Nanobody variants against a Pseudomonas DUF7716 protein

The target is a DUF7716 domain-containing protein from Pseudomonas.

Target sequence: MAEKKWGGEMVVYENLDILISEFKSLDKFGTLFVNRVQWARYPADAQIFLLVGDDELEDLNDQGCPVLAAENDAEYLLDVELFQSVVELQIEKMPDSAVSDFIFSINYYLENDDFYAPH

Starting nanobody, numbered sequentially along the chain: QVQLVEYGGGSVQAGGYLRLSCVASGSTSRINKTGWYRQAPGKERELVASILSNGYASYADSVKGRFTISRDNAKNTVYLQMNSLKPEDTAVYYCAAKEPGSYLYSYWGQGTQVTVSS

In silico complex, binder last:
């Protein structure tokens, strides 16, 4: 269930399918965070946390992670704009993409610092 | 290290236009996002527009339809075309760039003043 608050909102997405289904409506200046262990083992089912707002994104713990993300054991995944670009490119090249295809494209970007071009 | 320099600021009448340039030099190959920020006196700095290395662009609601961000990879330059300028657009405009692995912008220009008279 998503919850938004003014001045530093954190929205929780229960899984990647939900996040992808709403990808066009995400706040373009937001940042996505995810538990690294969940993402590595069960990326389709990992909770994804969206943080919006400079105050919250700059309120960092000793490790340089936003306090709100750290309280949920979540680490930086992607800027919303990067995520949206990954998803749009995947849909453009393969309109019938499954969640596994999006996971591949996201991980490709994380590993290569470049977008995956299906085909 | 990356250096960013803004060009194109100035004074215009309301309804006018300006085009800002952000020229990047140095080790620019890892930059994956460049943004234009602005800060008016007494206000917090705000993101106005951003563009990814693949050309994907995003805008703040306050400038959508009036401002256009674009890039020329061959010149390592990002542009902000500002049309239909309003007095509320008066601010120092900063170019900023980041690399993968963090959402934080690591490189900032010194800023260029934009003044819009009514």
């Amino acid at each position: 269930m998503a919850e938004k608050k003014w001045g530093g909102e954190m929205v929780v997405y229960e899984n990647l399918d939900i996040l992808i289904s709403e990808f066009k409506s995400l706040d373009k200046f937001g940042t996505l965070f995810v538990n690294r262990v969940q993402w590595a083992r069960y990326p389709a089912d990992a909770q994804i946390f969206l943080l919006v707002g400079d105050d919250e994104l700059e309120d960092l713990n000793d490790q340089g992670c936003p306090v709100l993300a750290a309280e949920n054991d979540a680490e930086y995944l992607l800027d919303v704009e990067l995520f949206q670009s990954v998803v749009e490119l995947q849909i453009e090249k393969m309109p019938d993409s499954a969640v596994s295809d999006f996971i591949f494209s996201i991980n490709y970007y994380l590993e290569n610092d470049d977008f995956y071009a299906p085909h | 290290q990356v250096q960013l320099v803004e060009y194109g600021g100035g004074s215009v009448q309301a309804g006018g236009y300006l085009r800002l340039s952000c020229v990047a030099s140095g080790s620019t190959s890892r930059i994956n996002k460049t943004g234009w920020y602005r800060q008016a006196p007494g206000k917090e700095r705000e993101l106005v527009a951003s563009i990814l290395s693949n050309g994907y662009a995003s805008y703040a609601d306050s400038v959508k339809g009036r401002f256009t961000i674009s890039r020329d990879n061959a010149k390592n330059t990002v542009y902000l075309q500002m049309n239909s300028l309003k007095p509320e657009d008066t601010a120092v405009y900063y170019c900023a760039a980041k690399e993968p692995g963090s959402y934080l912008y690591s490189y900032w220009g010194q800023g260029t003043q934009v003044t819009v008279s009514s």

All structures and binding outcomes here are computed predictions, not measurements.

The first variant changes the binder's S to N at position 58, in CDR2, where the serine packs against target K28 and E81 and hydrogen-bonds to E81. With asparagine in place, the binder is predicted to underperform the starting design. No reliable pose emerges, so the contacts cannot explain the loss.

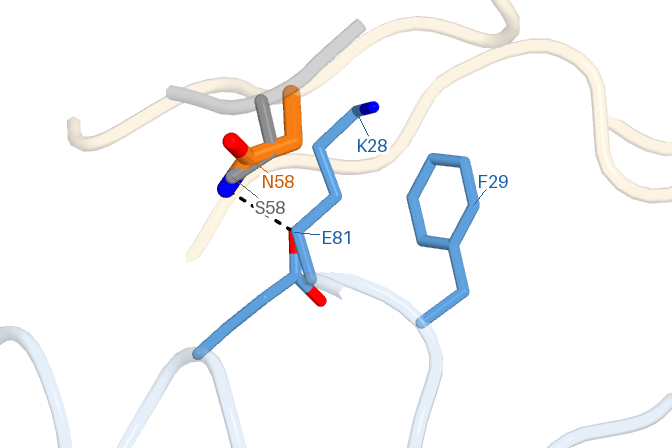
S to N at position 58 near target K28, F29 and E81, with the old side chain gray, the new one orange and target residues blue. In every panel, a dashed line is a polar contact in that particular model; the text counts only contacts that most of the models share.

Next, S to H at position 58 comes with S to F at position 53, where the serine only grazes target F115. The pair is predicted to leave a much poorer binder than the starting design. The complex is uncertain, and either added ring could be responsible.

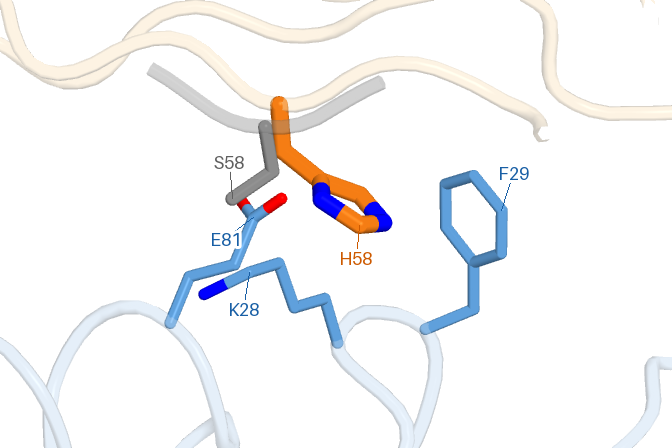
S to H at position 58, with target K28, F29 and E81.

S to R at position 58 replaces the same serine, between target K28 and E81. This is a large predicted setback, with no dependable pose. Arginine could in principle pair with E81, but it may be too long here, and its charge may be unwelcome near K28.

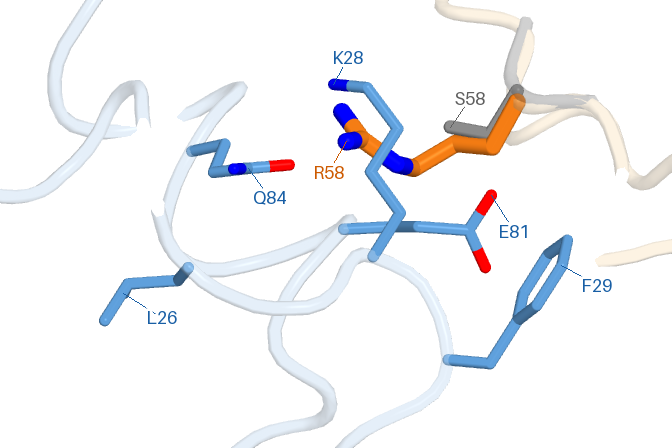
S to R at position 58, laid onto the earlier pose, with target K28, F29, E81 and Q84.

In CDR1, R to S at position 30 replaces an arginine that forms a salt bridge with target D113. The substitution seems to hurt predicted binding. The serine makes no lasting contact, and a new bridge from binder R45 to target E58 apparently fails to compensate.

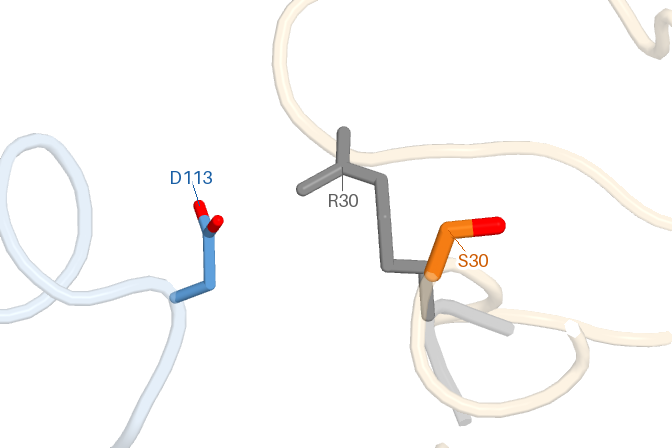
R to S at position 30, with target D113.

T to M at position 34 changes a CDR1 residue with no persistent target contact. In the prediction, this variant falls far below the starting design and has no trustworthy pose. The contacts offer no explanation, though a longer side chain might disturb the nanobody's own packing.

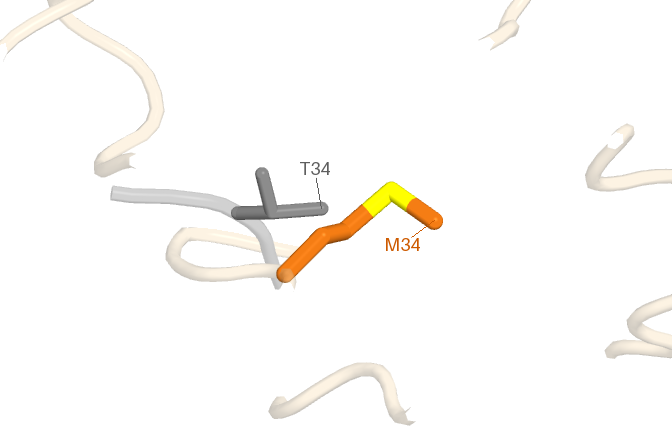
T to M at position 34, with no target residue close enough to draw.

N to G at position 54 replaces a CDR2 asparagine that hydrogen-bonds to target S85 and rests against F115. With glycine, the binder is predicted to underperform badly, and its placement is uncertain. Removing the side chain probably costs both interactions and may loosen the loop.

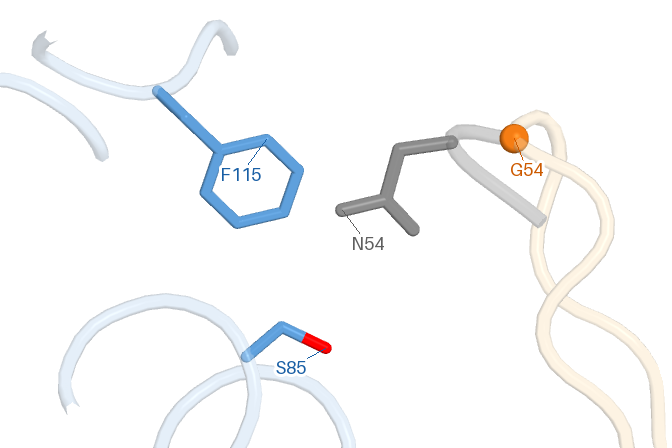
N to G at position 54, with target S85 and F115.

Nearby is Y to K at position 56. The tyrosine lies along target E81, Q84 and S85, on a helix, and hydrogen-bonds to K28 and Q84. Lysine is predicted to make a much poorer binder, without a convincing pose. A flexible, charged chain is presumably a poor substitute for a flat ring with a hydroxyl.

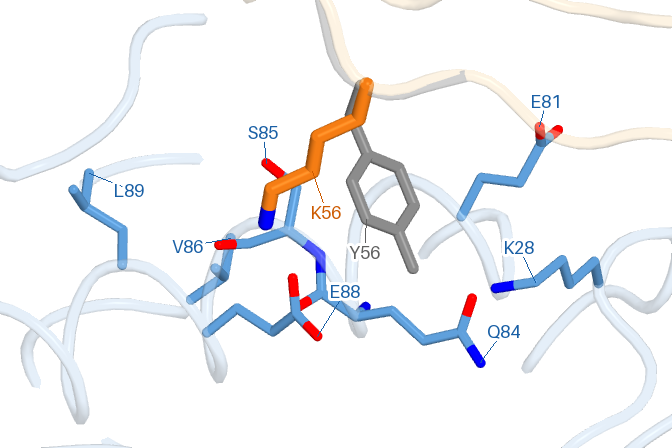
Y to K at position 56, laid onto the earlier pose, with target K28, E81, Q84 and S85.

The next variant combines Y to D at position 59 with G to K at position 101, in CDR3. The tyrosine just brushes target F29, and the glycine target Y76. Together they are a predicted improvement, and this becomes the best design so far. D59 still only skims F29, while K101 forms a salt bridge with target D113 and a hydrogen bond to the L110 backbone. Binder Y103 gives up target T31 and L57 and bonds to the G64 backbone, binder L104 settles against L57, and binder S58 reaches F29. The lysine's contacts are a plausible cause, but neither substitution is tested alone.

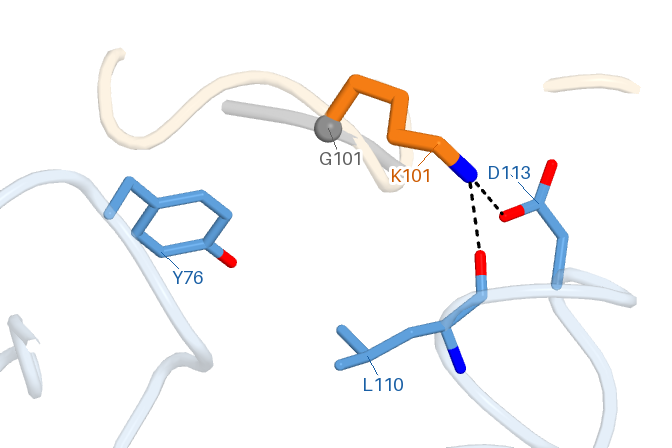
G to K at position 101, with target Y76, L110 and D113.

On this new background comes S to F at position 58, where the serine touches target K28 and F29 and bonds to E81. Predicted binding seems to suffer greatly. The ring contacts E81 without the hydrogen bond, binder L52 and Y56 lose their packing on E81, and binder N54 loses its bond to S85. The bulk probably pries CDR2 away from the helix.

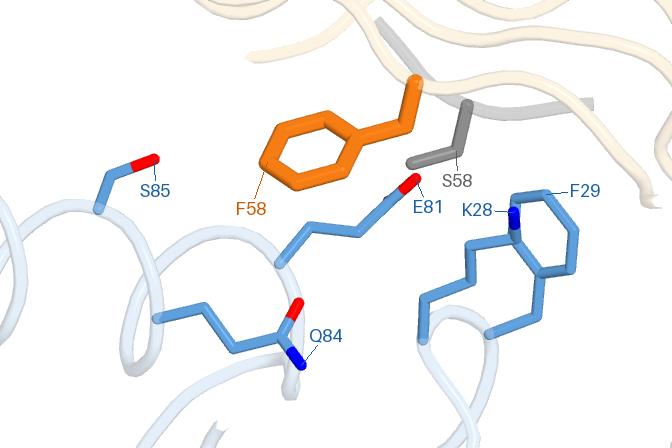
S to F at position 58, with target K28, F29, E81, Q84 and S85.

S to L at position 50 replaces another CDR2 serine that hydrogen-bonds to target E81. The modelled binder appears much weaker than the best design so far. Leucine packs against F29 and E81 but cannot bond to the carboxylate. Binder Y56 loses its bond to Q84 and S58 its contact with F29, although R45 gains a salt bridge to target E58. Covering a charge with a greasy group is likely costly.

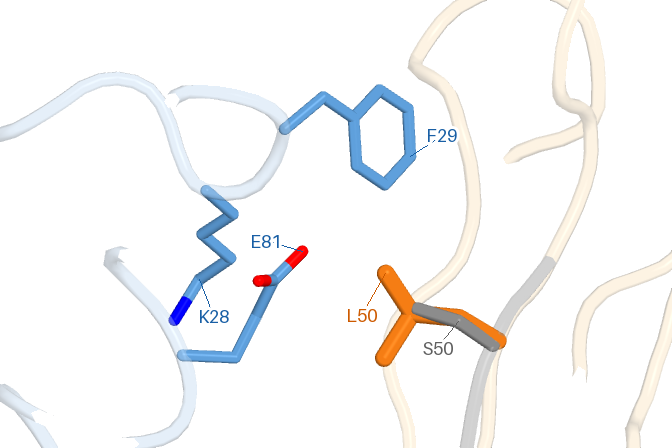
S to L at position 50, with target K28, F29 and E81.

S to K at position 50 changes that same partner of target E81. With lysine in place, the binder is predicted to underperform by a wide margin, and no clear pose is found. The charge is complementary, so the difficulty may be fitting a long side chain where a hydroxyl sat.

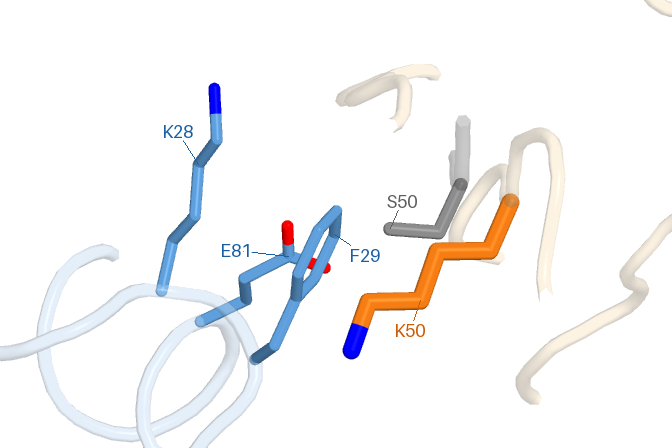
S to K at position 50, with target K28, F29 and E81.

S to N at position 58 now returns, in the design carrying D59 and K101, where the serine contacts target K28, F29 and E81. It is predicted to make a better binder and is carried forward. Asparagine keeps those contacts, including the hydrogen bond, and adds packing against E81, while binder Y103 loses touch with target F33. The same substitution fared worse in the starting design, so its value seems to depend on the setting created by the substitutions at 59 and 101.

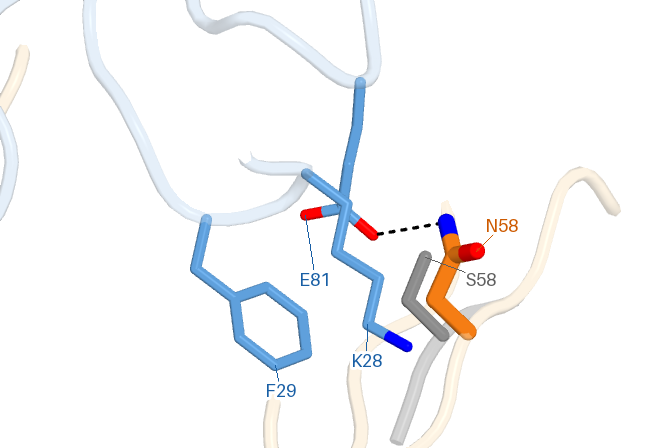
S to N at position 58 on the newer background, with target K28, F29 and E81.

N to D at position 58 then alters that asparagine, with its bond to target E81 and packing on K28 and F29. This is a severe setback for predicted binding. Aspartate still touches K28 but puts a negative charge beside E81. The shapes are nearly identical, so repulsion and the lost hydrogen-bond donor are the likely causes.

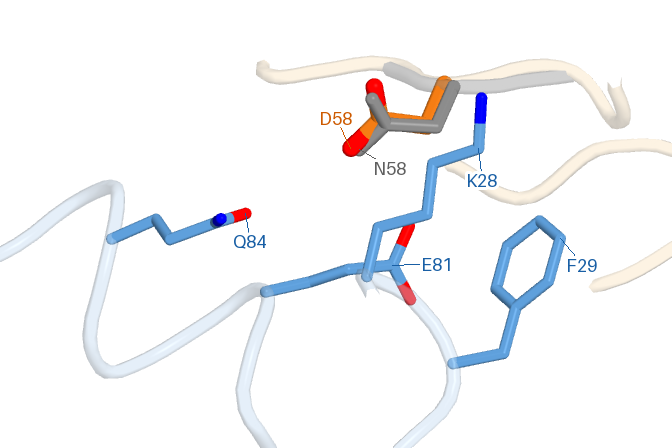
N to D at position 58, with target K28, F29, E81 and Q84.

L to K at position 52 replaces a CDR2 leucine nestled against target E81 and L82. The change seems to hurt predicted binding greatly, leaving the pose unresolved. Despite the nearby acid, this spot probably needs a compact nonpolar partner for L82.

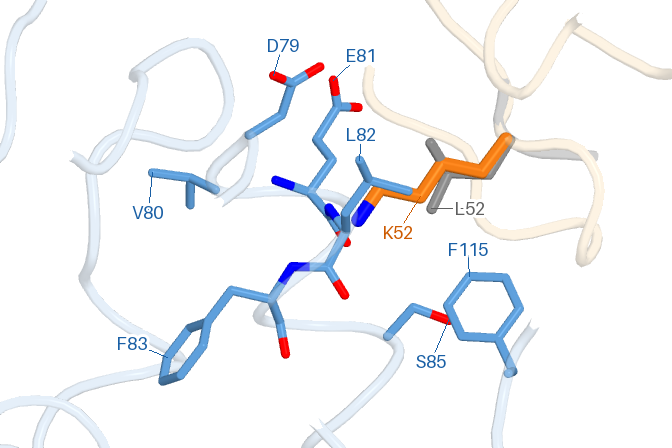
L to K at position 52, laid onto the earlier pose, with target D79, E81, L82 and F115.

Back in CDR3 is Y to F at position 103. The tyrosine now sits against target L57, L60, P66 and Y76, and hydrogen-bonds to the G64 backbone. With phenylalanine, the binder is predicted to outbind the best design so far, and it takes that place. The packing stays and the hydrogen bond goes. In this largely hydrophobic patch, the bond may not have repaid the cost of stripping water from the hydroxyl.

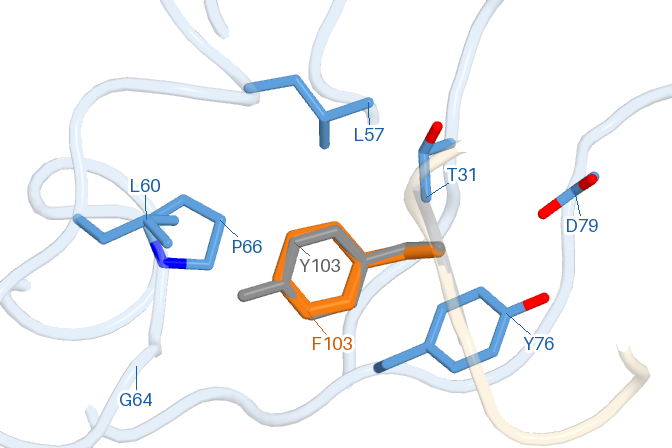
Y to F at position 103, with target L57, L60, G64, P66 and Y76.

Another variant pairs N to F at position 58, the contact with target K28, F29 and E81, with F to D at position 103, the ring in that hydrophobic patch. The predicted result is a much poorer binder with no reliable pose. Phenylalanine at 58 has already fared badly, and a carboxylate should suit the patch poorly, but their shares cannot be separated.

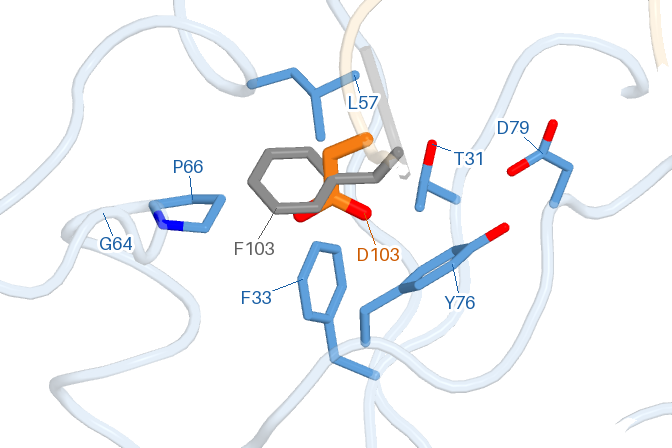
F to D at position 103, laid onto the earlier pose, with target L57, G64, P66 and Y76.

S to D at position 50 comes with Y to W at position 56. The serine bonds to target E81, while the tyrosine covers E81, Q84 and S85 and bonds to Q84. The pair is a predicted setback. D50 touches F29 but sits close to the like-charged E81, and W56 lies on S85 and E88 without the Q84 bond. Binder D61 loses a salt bridge to target K28, while R30 regains one to D113. Either substitution could account for the decline.

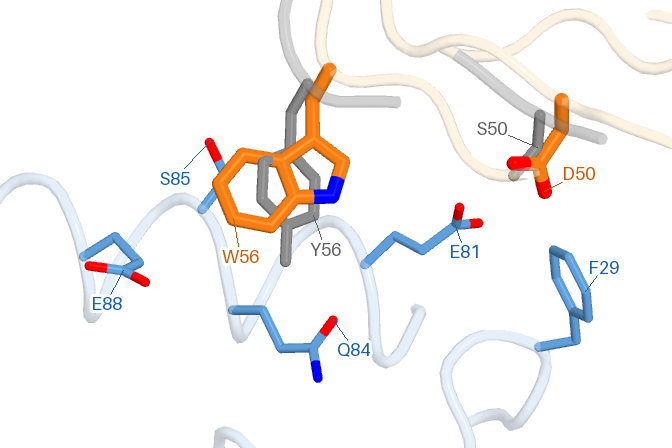
Y to W at position 56 and S to D at position 50, with target F29, E81, Q84, S85 and E88.

L to F at position 52 replaces the leucine against target E81 and L82. This seems very damaging to predicted binding, and the pose is uncertain. Taken with the lysine result, it suggests that shape matters here as well as hydrophobicity.

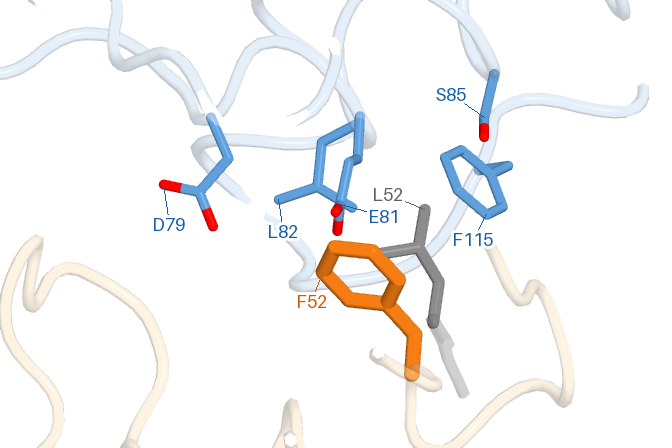
L to F at position 52, with target D79, E81, L82, S85 and F115.

The best design overall carries N58, D59, K101 and F103. It is predicted to bind far better than the start, with a confidently modelled interface.

Final sequence: QVQLVEYGGGSVQAGGYLRLSCVASGSTSRINKTGWYRQAPGKERELVASILSNGYANDADSVKGRFTISRDNAKNTVYLQMNSLKPEDTAVYYCAAKEPKSFLYSYWGQGTQVTVSS

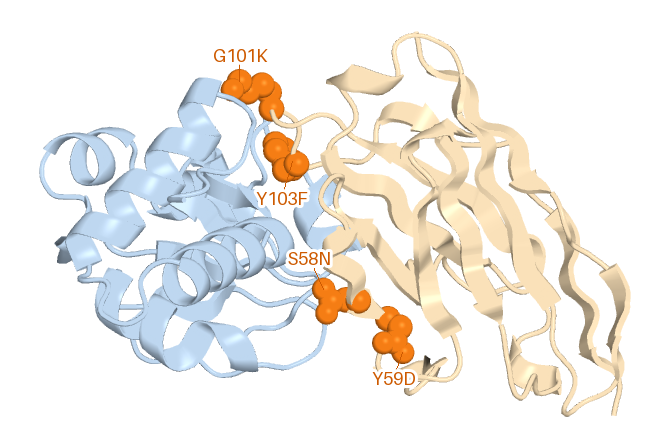
The final complex, with the target pale blue, the binder pale orange and the side chains that differ from the start as orange spheres.

The predictions favor a close, polar fit around target E81, with small neutral hydrogen-bond donors at binder positions 50 and 58: serine at 50 and, alongside D59 and K101, asparagine at 58. Bulky, long or acidic replacements there all fare worse. Along the same target helix, they favor a compact leucine at 52 against L82, asparagine at 54 for S85 and F115, and tyrosine at 56 for packing and a bond to Q84. The target patch of L57, L60, P66 and Y76 prefers a nonpolar ring at 103, supported by binder L104.

Charge is favored where it has a partner and room. Binder K33 pairs with target D79 and E81, K98 with D79, K101 with D113, and D61 with K28, although only K101 arose by substitution, and never alone. Binder R30 and T34 are best kept, even though neither holds a steady contact in the final model. The target's acidity is no general invitation to add positive charge, since lysine or arginine at 50, 52, 56 or 58 sharply weakens predicted binding.